Reading an antibody interface with a Proteus KTSC domain

The starting design is an antibody Fv set against a KTSC domain-containing protein from Proteus. All structures and binding changes here come from computer predictions of each variant's interface, not from measurements.

Target sequence: MDKIYIASSKIISVAYDYQTKMLEIDCKHGEQYRYKEVPFSIYQGLMASNSKKKFFHAMIEHKYPYN

Starting design: VH: QVQLVQSGAEVKKPGSSVKVSCKASGYNFNDYPTSWVRQAPGQGLEYLGYIIPLADFTNYNEKFKGRVTITADKSTSTAYMELSSLRSEDTAVYYCARGEKLFKTKDKRYVWGQGTMVTVSS VL: DVVMTQSPLSLPVTLGQPASISCRSSQSVTTRNGDAFLNWFQQRPGQSPRRLIYKGSNRDSGVPDRFSGSGSGTDFTLKISRVEAEDVGVYYCMQYLYLPYTFGQGTKLEIK

Co-folded model of the target and the binder:
């Protein structure tokens, strides 16, 4: 699963496994969250958004099981 | 029943704008993106863009980015597509469609509106 | 943009005979993990499209099993094992791995 690095105040990198639908978010203070059952359309929207922080808070943070 | 119902046919002059509505019912509007697709007479399907209402997120086909605006009203479960600076080649049937689910749900069907004919003529 | 090319563009078929429609993409629409991001739609005369196949090979709910999808990478096929009169219409492939989503130009299936 390949990490994509992001210029953000909080999020360092994003990785997505298309087969398992696992979305991995690495944060600046060493925190890592592995969101489960994330549809590809969410990952695609996140990566296409101009504000990844806003998209993350609206669509991901409290919407999928993690860790 | 899952349903997308679009506004009625429109006849427009070149240079004007059109706004087509797409009202969703029978499902949670926020659980799905709403896409817009057009089809000129006798031609194939062309993707315009989509909206994720909960995130206020839109993505546009670059071909239309300067002229198309997609919005949504979550309180009425209605998506809108506005196309400005109309030309005769914009004459087409405009469809809305429910895309891939955004959250865990059993219903993954791809559902289309009935289409809205927009005719641009002088 | 990913260009989707269908062949044939016109497909006259005898009732009860098989039909096959090809769709080729300008770049792979299959991920390294093997997931294909390809839909097939059917548009009957005067109607809105409906999805038949998603992820290259999965039939949508309510789609007859005479429809099947196959392929990977850049090459995909929709097959109808026995064409029925209700199958008349235009068939489109669409890729949804890359933005913007793009359609093939369509294949018109007719009964000869």
């Amino acid at each position: 699963m390949d990490k994509i690095y992001i210029a953000s105040s909080k999020i360092i990198s994003v990785a997505y496994d298309y087969q398992t639908k696992m979305l991995e978010i690495d944060c600046k203070h060493g925190e890592q969250y592995r969101y489960k059952e994330v549809p590809f359309s969410i990952y695609q929207g996140l990566m296409a958004s101009n504000s990844k922080k806003k998209f993350f808070h609206a669509m991901i943070e409290h919407k999928y099981p993690y860790n | 029943q899952v349903q997308l119902v679009q506004s009625g046919a429109e006849v427009k002059k070149p240079g004007s704008s059109v706004k087509v509505s797409c009202k969703a019912s029978g499902y949670n509007f926020n659980d799905y993106p709403t896409s817009w697709v057009r089809q000129a007479p006798g031609q194939g399907l062309e993707y315009l863009g989509y909206i994720i209402p909960l995130a206020d997120f839109t993505n546009y086909n670059e071909k239309f980015k300067g002229r198309v605006t997609i919005t949504a009203d979550k309180s009425t479960s209605t998506a809108y597509m506005e196309l400005s600076s109309l030309r005769s080649e914009d004459t087409a049937v405009y469809y809305c469609a429910r895309g891939e689910k955004l959250f865990k749900t059993k219903d993954k069907r791809y559902v289309w509106g009935q289409g809205t004919m927009v005719t641009v003529s002088s | 943009d990913v260009v989707m090319t269908q062949s044939p563009l016109s497909l006259p078929v005898t009732l009860g005979q098989p039909a096959s429609i090809s769709c080729r993409s300008s770049q792979s629409v299959t991920t390294r993990n093997g997931d294909a991001f390809l839909n097939w739609f059917q548009q009957r005369p005067g109607q809105s499209p409906r999805r038949l196949i998603y992820k290259g090979s999965n039939r949508d709910s309510g789609v007859p099993d005479r429809f099947s999808g196959s392929g990977s990478g850049t090459d995909f096929t929709l097959k109808i094992s026995r064409v029925e009169a209700e199958d008349v219409g235009v068939y489109y492939c669409m890729q949804y791995l890359y933005l913007p989503y793009t359609f093939g130009q369509g294949t018109k299936l007719e009964i000869k």

Binder residues are marked HC (heavy chain) or LC (light chain) and numbered sequentially along each chain. In CDR-H2, HC Ile52, Leu54, Ala55 and Phe57 cover a helical patch around target Phe55 and Met59, while CDR-H3 reaches target Glu37, Ser41, Ile42 and Tyr64. CDR-L1 lies along the target loop bearing Tyr18 and Gln19, and CDR-L3 meets the target helix bearing Phe40 and Gln44.

1. We begin with HC p.Phe57Val, replacing a CDR-H2 ring that rests on target Gly45, Ala48, Ser49 and Phe55. In this binder, the mutation is predicted to reduce binding sharply, so the starting design stays. The variant cannot be placed reliably on the target. A short, branched valine probably fits poorly where a flat ring spanned several residues.

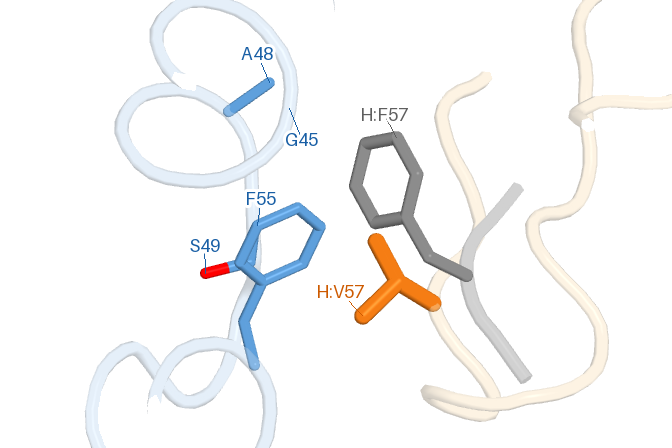
HC p.Phe57Val beside target Gly45, Ala48, Ser49 and Phe55, with the old side chain gray, the new one orange and target residues blue. Dashes in these pictures mark polar contacts in a single prediction; the description keeps to bonds found in a majority of the models.

2. LC p.Asn33Asp alters a CDR-L1 amide that hydrogen-bonds to target Asp17 and leans on target Gln19. When it comes to this mutation, predicted binding stays about where it was, and we keep the starting design. The aspartate still touches target Gln19 and adds a backbone hydrogen bond to it, but brings negative charge near target Asp17. The two effects may cancel.

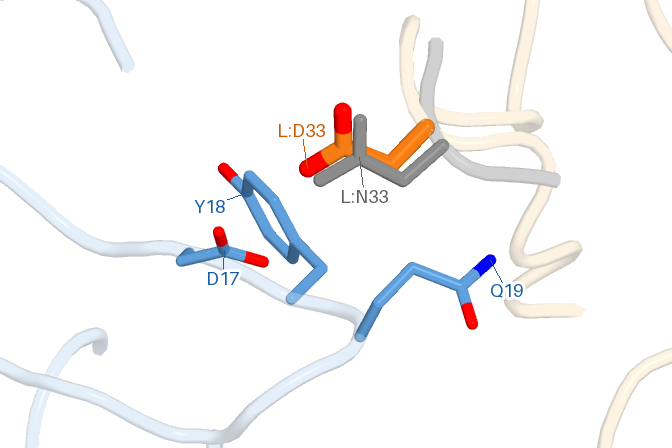
LC p.Asn33Asp with target Asp17, Tyr18 and Gln19.

3. HC p.Leu102Ser changes a CDR-H3 residue that sits against target Ile42 and Met59 and makes a backbone hydrogen bond to target Tyr64. As a result, much predicted affinity is lost, and the mutation is dropped. No dependable binding arrangement emerges, plausibly because small, polar serine cannot cover those hydrophobic side chains.

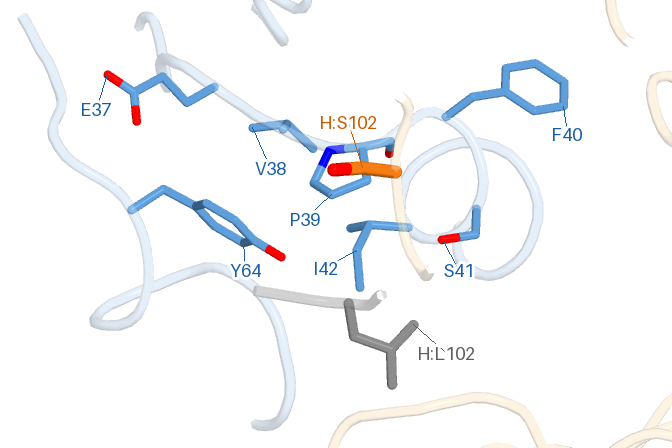
HC p.Leu102Ser overlaid on the earlier design's pose, near target Ser41, Ile42 and Tyr64.

4. LC p.Arg32Asn + LC p.Phe37Ile changes two CDR-L1 residues: the arginine forms a salt bridge with target Asp2, and the phenylalanine touches target Tyr18 and Phe40. One would expect this variant to bind far more weakly than the best design so far, and it is set aside. Its placement is uncertain. Losing the charge pair, the aromatic packing or both could be responsible.

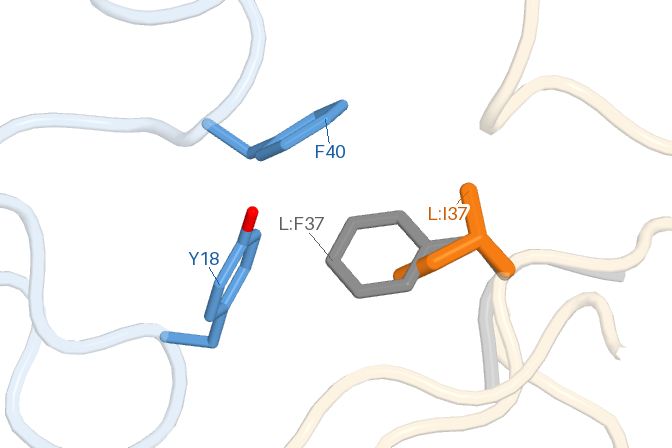
LC p.Phe37Ile with target Tyr18 and Phe40.

5. LC p.Asp35Ile replaces a CDR-L1 carboxylate that hydrogen-bonds to the backbone of target Gln19. Here's the takeaway: predicted binding improves, and this becomes the best design so far. Isoleucine lies against target Tyr18 and Gln19, while LC Asn33 loses its packing on the latter. Nonpolar cover for this loop seems worth more than a hydrogen bond from a charged group that is costly to pull from water.

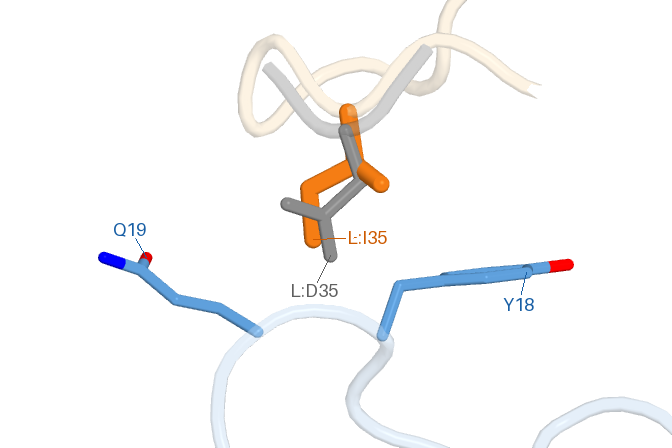
LC p.Asp35Ile with target Tyr18 and Gln19.

6. LC p.Leu99Asp changes a CDR-L3 leucine resting on target Gln44. In this binder, the mutation greatly reduces computed binding and is discarded. The model finds no convincing orientation. A carboxylate is probably hard to accommodate beside target Gln44, which LC Tyr96, Leu97 and Tyr101 already engage through hydrogen bonds.

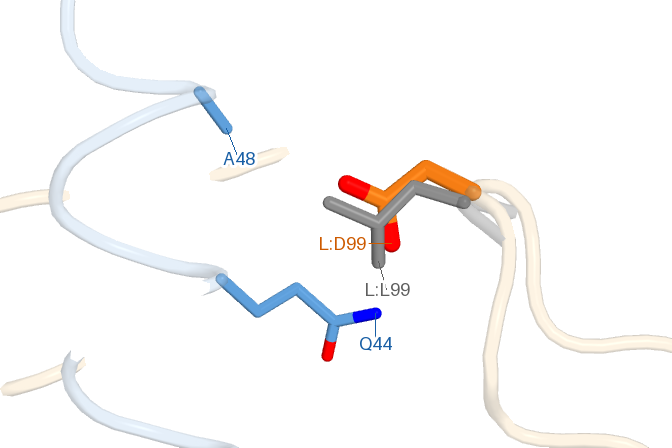
LC p.Leu99Asp overlaid on the earlier design's pose, with target Gln44 and Ala48.

7. LC p.Thr31Gly removes a CDR-L1 side chain that contacts target Tyr18. Here, predicted binding gets worse, so threonine stays. Glycine only grazes the tyrosine, although LC Leu97 now reaches that ring and LC Asn33 regains its contacts with target Asp17 and Gln19. These gains apparently cannot offset the lost packing or a more flexible loop.

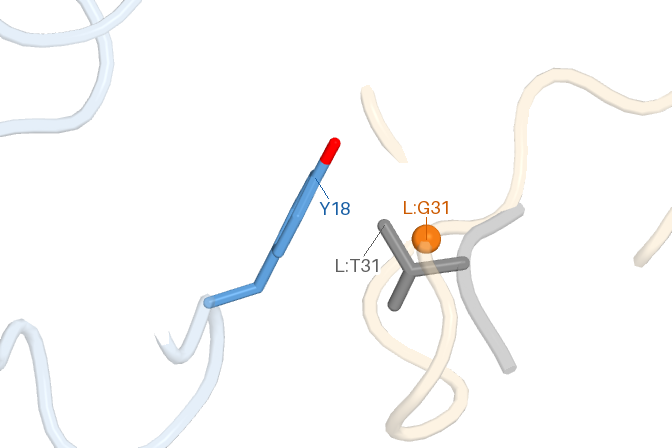
LC p.Thr31Gly with target Tyr18.

8. HC p.Asp56Leu + HC p.Phe57Ala changes CDR-H2 neighbors, one just brushing target Lys54, the other covering target Gly45, Ala48, Ser49 and Phe55. As a result, modelled affinity falls, and neither is kept. The leucine finds no steady partner, and the alanine retains only target Phe55. The binder shifts, and LC Tyr96 loses its backbone hydrogen bond to target Gln44. The missing ring is a likely cause, though this step does not isolate it.

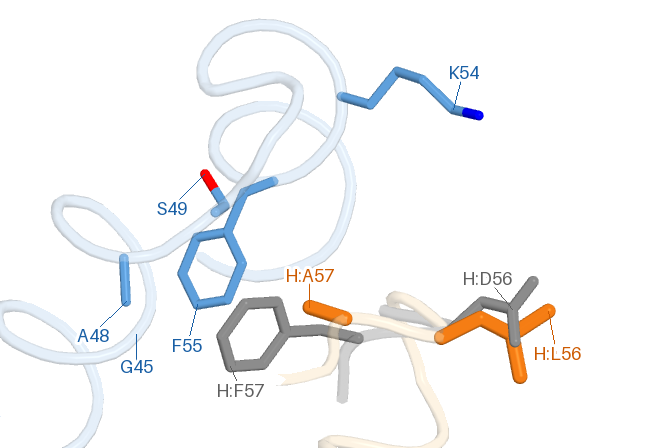
HC p.Asp56Leu + HC p.Phe57Ala with target Gly45, Ala48, Ser49, Lys54 and Phe55.

9. LC p.Leu97Val shortens a CDR-L3 residue that touches target Phe40 and makes a backbone hydrogen bond to target Gln44. One would expect much weaker binding than with the best design so far, which stands. The modelled complex is too uncertain to give contacts. Since valine is also hydrophobic, reach or shape probably matters here.

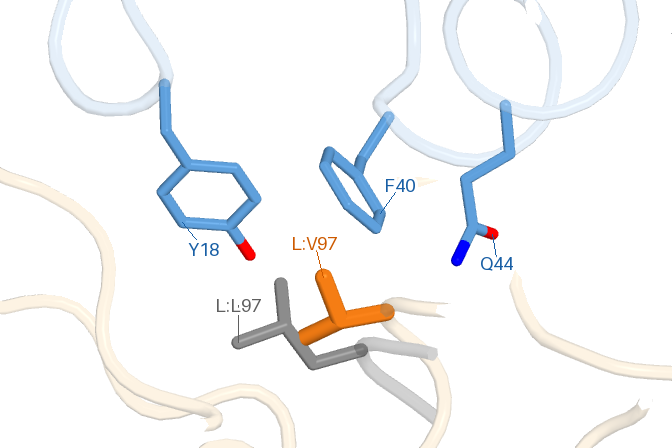
LC p.Leu97Val with target Tyr18, Phe40 and Gln44.

10. HC p.Lys104Asn + LC p.Ile35Asn replaces the CDR-H3 lysine salt-bridged to target Glu37 and the isoleucine lying on target Tyr18 and Gln19. The takeaway: computed binding deteriorates severely, and the pair is dropped. No trustworthy placement results. Asparagine supplies neither positive charge nor much nonpolar surface, so either mutation could contribute.

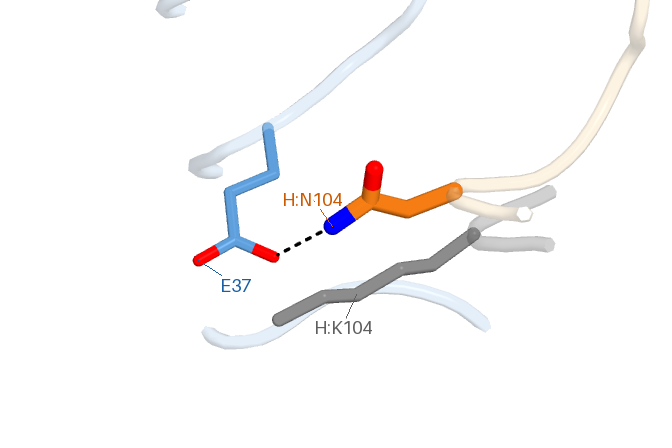
HC p.Lys104Asn with target Glu37.

11. LC p.Asn33Asp returns, now alongside LC Ile35, in a design where the asparagine hardly reaches target Gln19. In this binder, the mutation boosts predicted binding and is carried forward. The aspartate sits near the like-charged target Asp17, so the contacts do not explain the gain. Comparison with step 2 shows that a mutation's effect can depend on its neighbors.

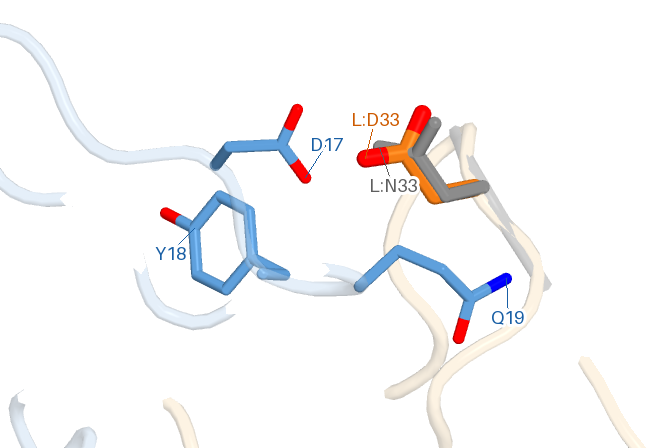
LC p.Asn33Asp beside target Asp17, Tyr18 and Gln19.

12. HC p.Ala55Pro + HC p.Phe57Leu changes the CDR-H2 alanine touching target Phe55 and Met59, and the ring spanning target Gly45, Ala48, Ser49 and Phe55. When it comes to this pair, predicted binding gets far worse, and both are rejected. The binder has no well-defined position. Proline may distort the loop, or leucine may be a poor substitute for the ring.

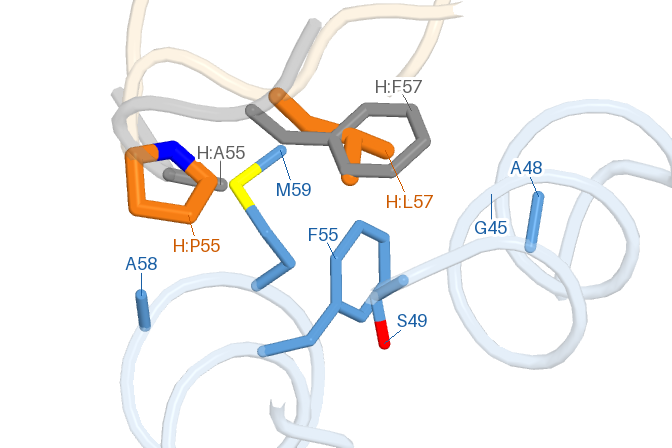
HC p.Ala55Pro + HC p.Phe57Leu with target Gly45, Ala48, Ser49, Phe55, Ala58 and Met59.

13. HC p.Lys104Gln + LC p.Thr31Asp replaces the salt-bridge partner of target Glu37 and a packing partner of target Tyr18. As a result, a great deal of computed affinity is lost, and neither is retained. New contacts cannot be assigned with confidence. Neutral glutamine cannot form the charge pair, and aspartate may be unwelcome beside the aromatic ring.

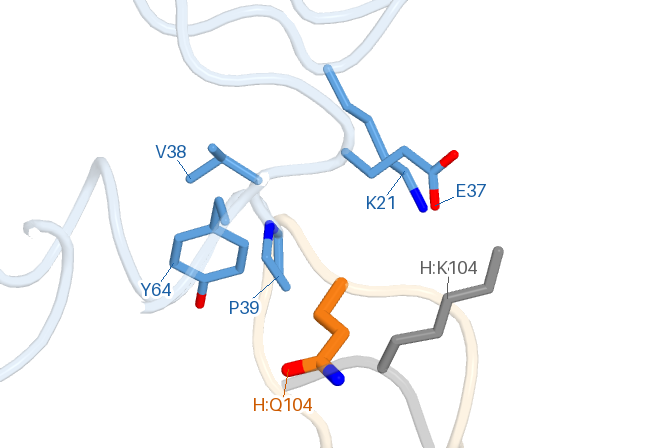
HC p.Lys104Gln overlaid on the earlier design's pose, near target Lys21, Glu37 and Tyr64.

14. HC p.Lys104Thr + LC p.Thr31Gly changes those same partners of target Glu37 and Tyr18. One would expect this variant to bind far more weakly than the best design so far, so we leave it. It settles into no reliable pose. The glycine alone costs less in step 7, suggesting that the lysine contributes, although the background differs at LC position 33.

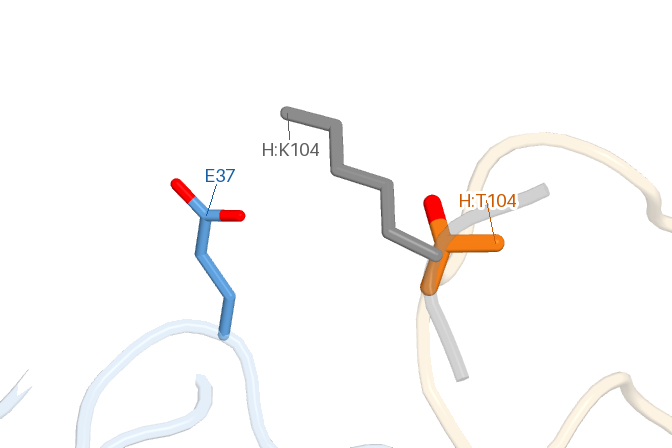
HC p.Lys104Thr with target Glu37.

15. HC p.Pro33Ile + LC p.Leu97Phe changes a CDR-H1 proline with no steady target contact and the CDR-L3 leucine that meets target Phe40 and Gln44. Here's the takeaway: modelled binding improves, and both mutations join the best design so far. The phenylalanine keeps the packing on target Phe40 and the backbone hydrogen bond to target Gln44, and also reaches target Tyr18. The isoleucine makes no lasting contact. Broader aromatic packing is a plausible explanation, but neither mutation is tested alone.

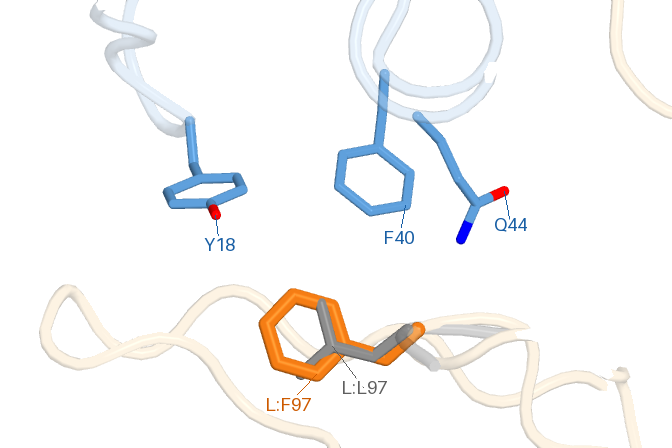
LC p.Leu97Phe with target Tyr18, Phe40 and Gln44.

16. HC p.Phe29Ile changes a CDR-H1 residue with no consistent target contact. In this binder, the mutation does not appreciably alter predicted binding and is not adopted. Isoleucine also stays clear of the target, which probably explains the indifference.

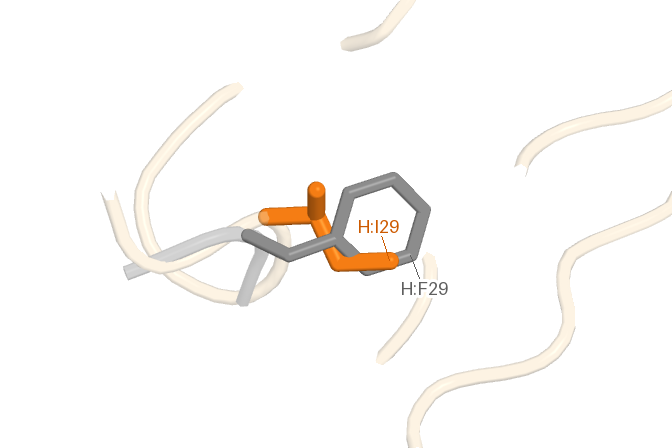
HC p.Phe29Ile, with no target residue close enough to draw.

17. HC p.Asn30Asp adds a charge at the next CDR-H1 position, also without a steady target partner. For this mutation, computed binding stays roughly where it was, and asparagine remains. The aspartate gains no contact and is presumably too distant for its charge to matter.

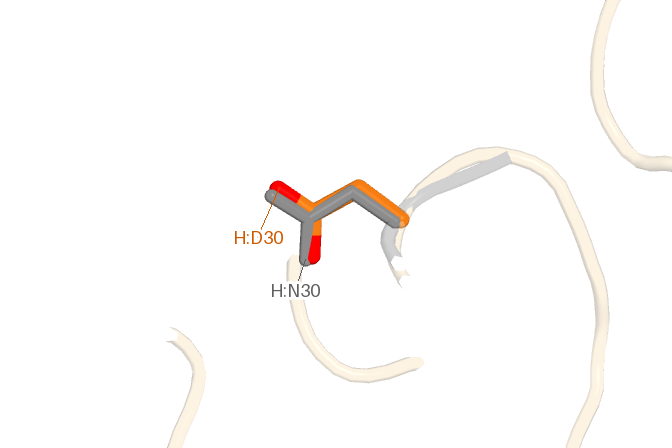
HC p.Asn30Asp, with no target residue near enough to show.

18. HC p.Leu54Val shortens a CDR-H2 side chain resting on target Met59. As a result, predicted affinity is lost, and leucine stays. Valine still touches the methionine, but HC Ala55 loses contact with target Phe55. Branching nearer the backbone may change how the loop sits.

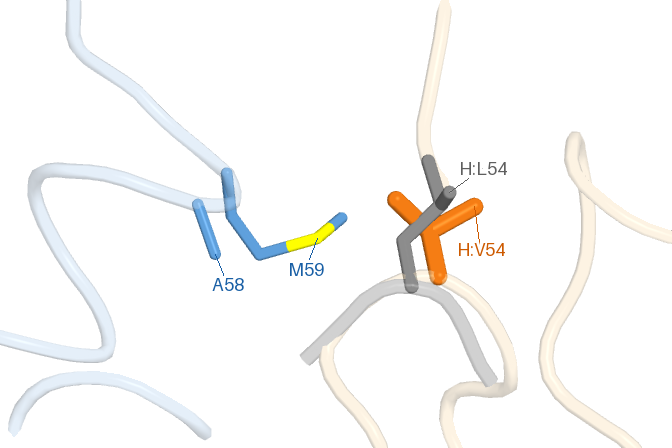
HC p.Leu54Val with target Ala58 and Met59.

The best design overall comes from step 15 and carries HC p.Pro33Ile + LC p.Asn33Asp + LC p.Asp35Ile + LC p.Leu97Phe. It is predicted to bind far better than the starting design, with a confidently modelled interface.

Final design: VH: QVQLVQSGAEVKKPGSSVKVSCKASGYNFNDYITSWVRQAPGQGLEYLGYIIPLADFTNYNEKFKGRVTITADKSTSTAYMELSSLRSEDTAVYYCARGEKLFKTKDKRYVWGQGTMVTVSS VL: DVVMTQSPLSLPVTLGQPASISCRSSQSVTTRDGIAFLNWFQQRPGQSPRRLIYKGSNRDSGVPDRFSGSGSGTDFTLKISRVEAEDVGVYYCMQYFYLPYTFGQGTKLEIK

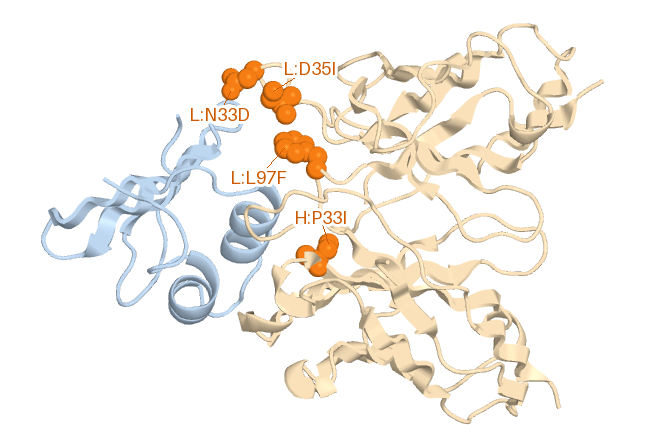
The whole final complex, with the target pale blue, the binder pale orange and side chains that differ from the start as orange spheres.

What does this target want from a binder? The predictions favor well-fitted hydrophobic cover on its helices. That means an aromatic ring at HC 57 against target Phe55, leucine at HC 54 against target Met59, and leucine at HC 102 against target Ile42 and Met59. Around target Tyr18, Phe40 and Gln44, they favor threonine at LC 31, isoleucine at LC 35, a large hydrophobic residue at LC 97 and leucine at LC 99.

Paired mutations give less direct support for phenylalanine at LC 37 and for positive charges at HC 104 and LC 32, facing target Glu37 and Asp2 respectively. Aspartate at LC 33 is favored only once LC Ile35 is present. The predictions argue against shrinking the packing side chains, even to another hydrophobic residue such as valine, and against replacing them with polar or charged groups.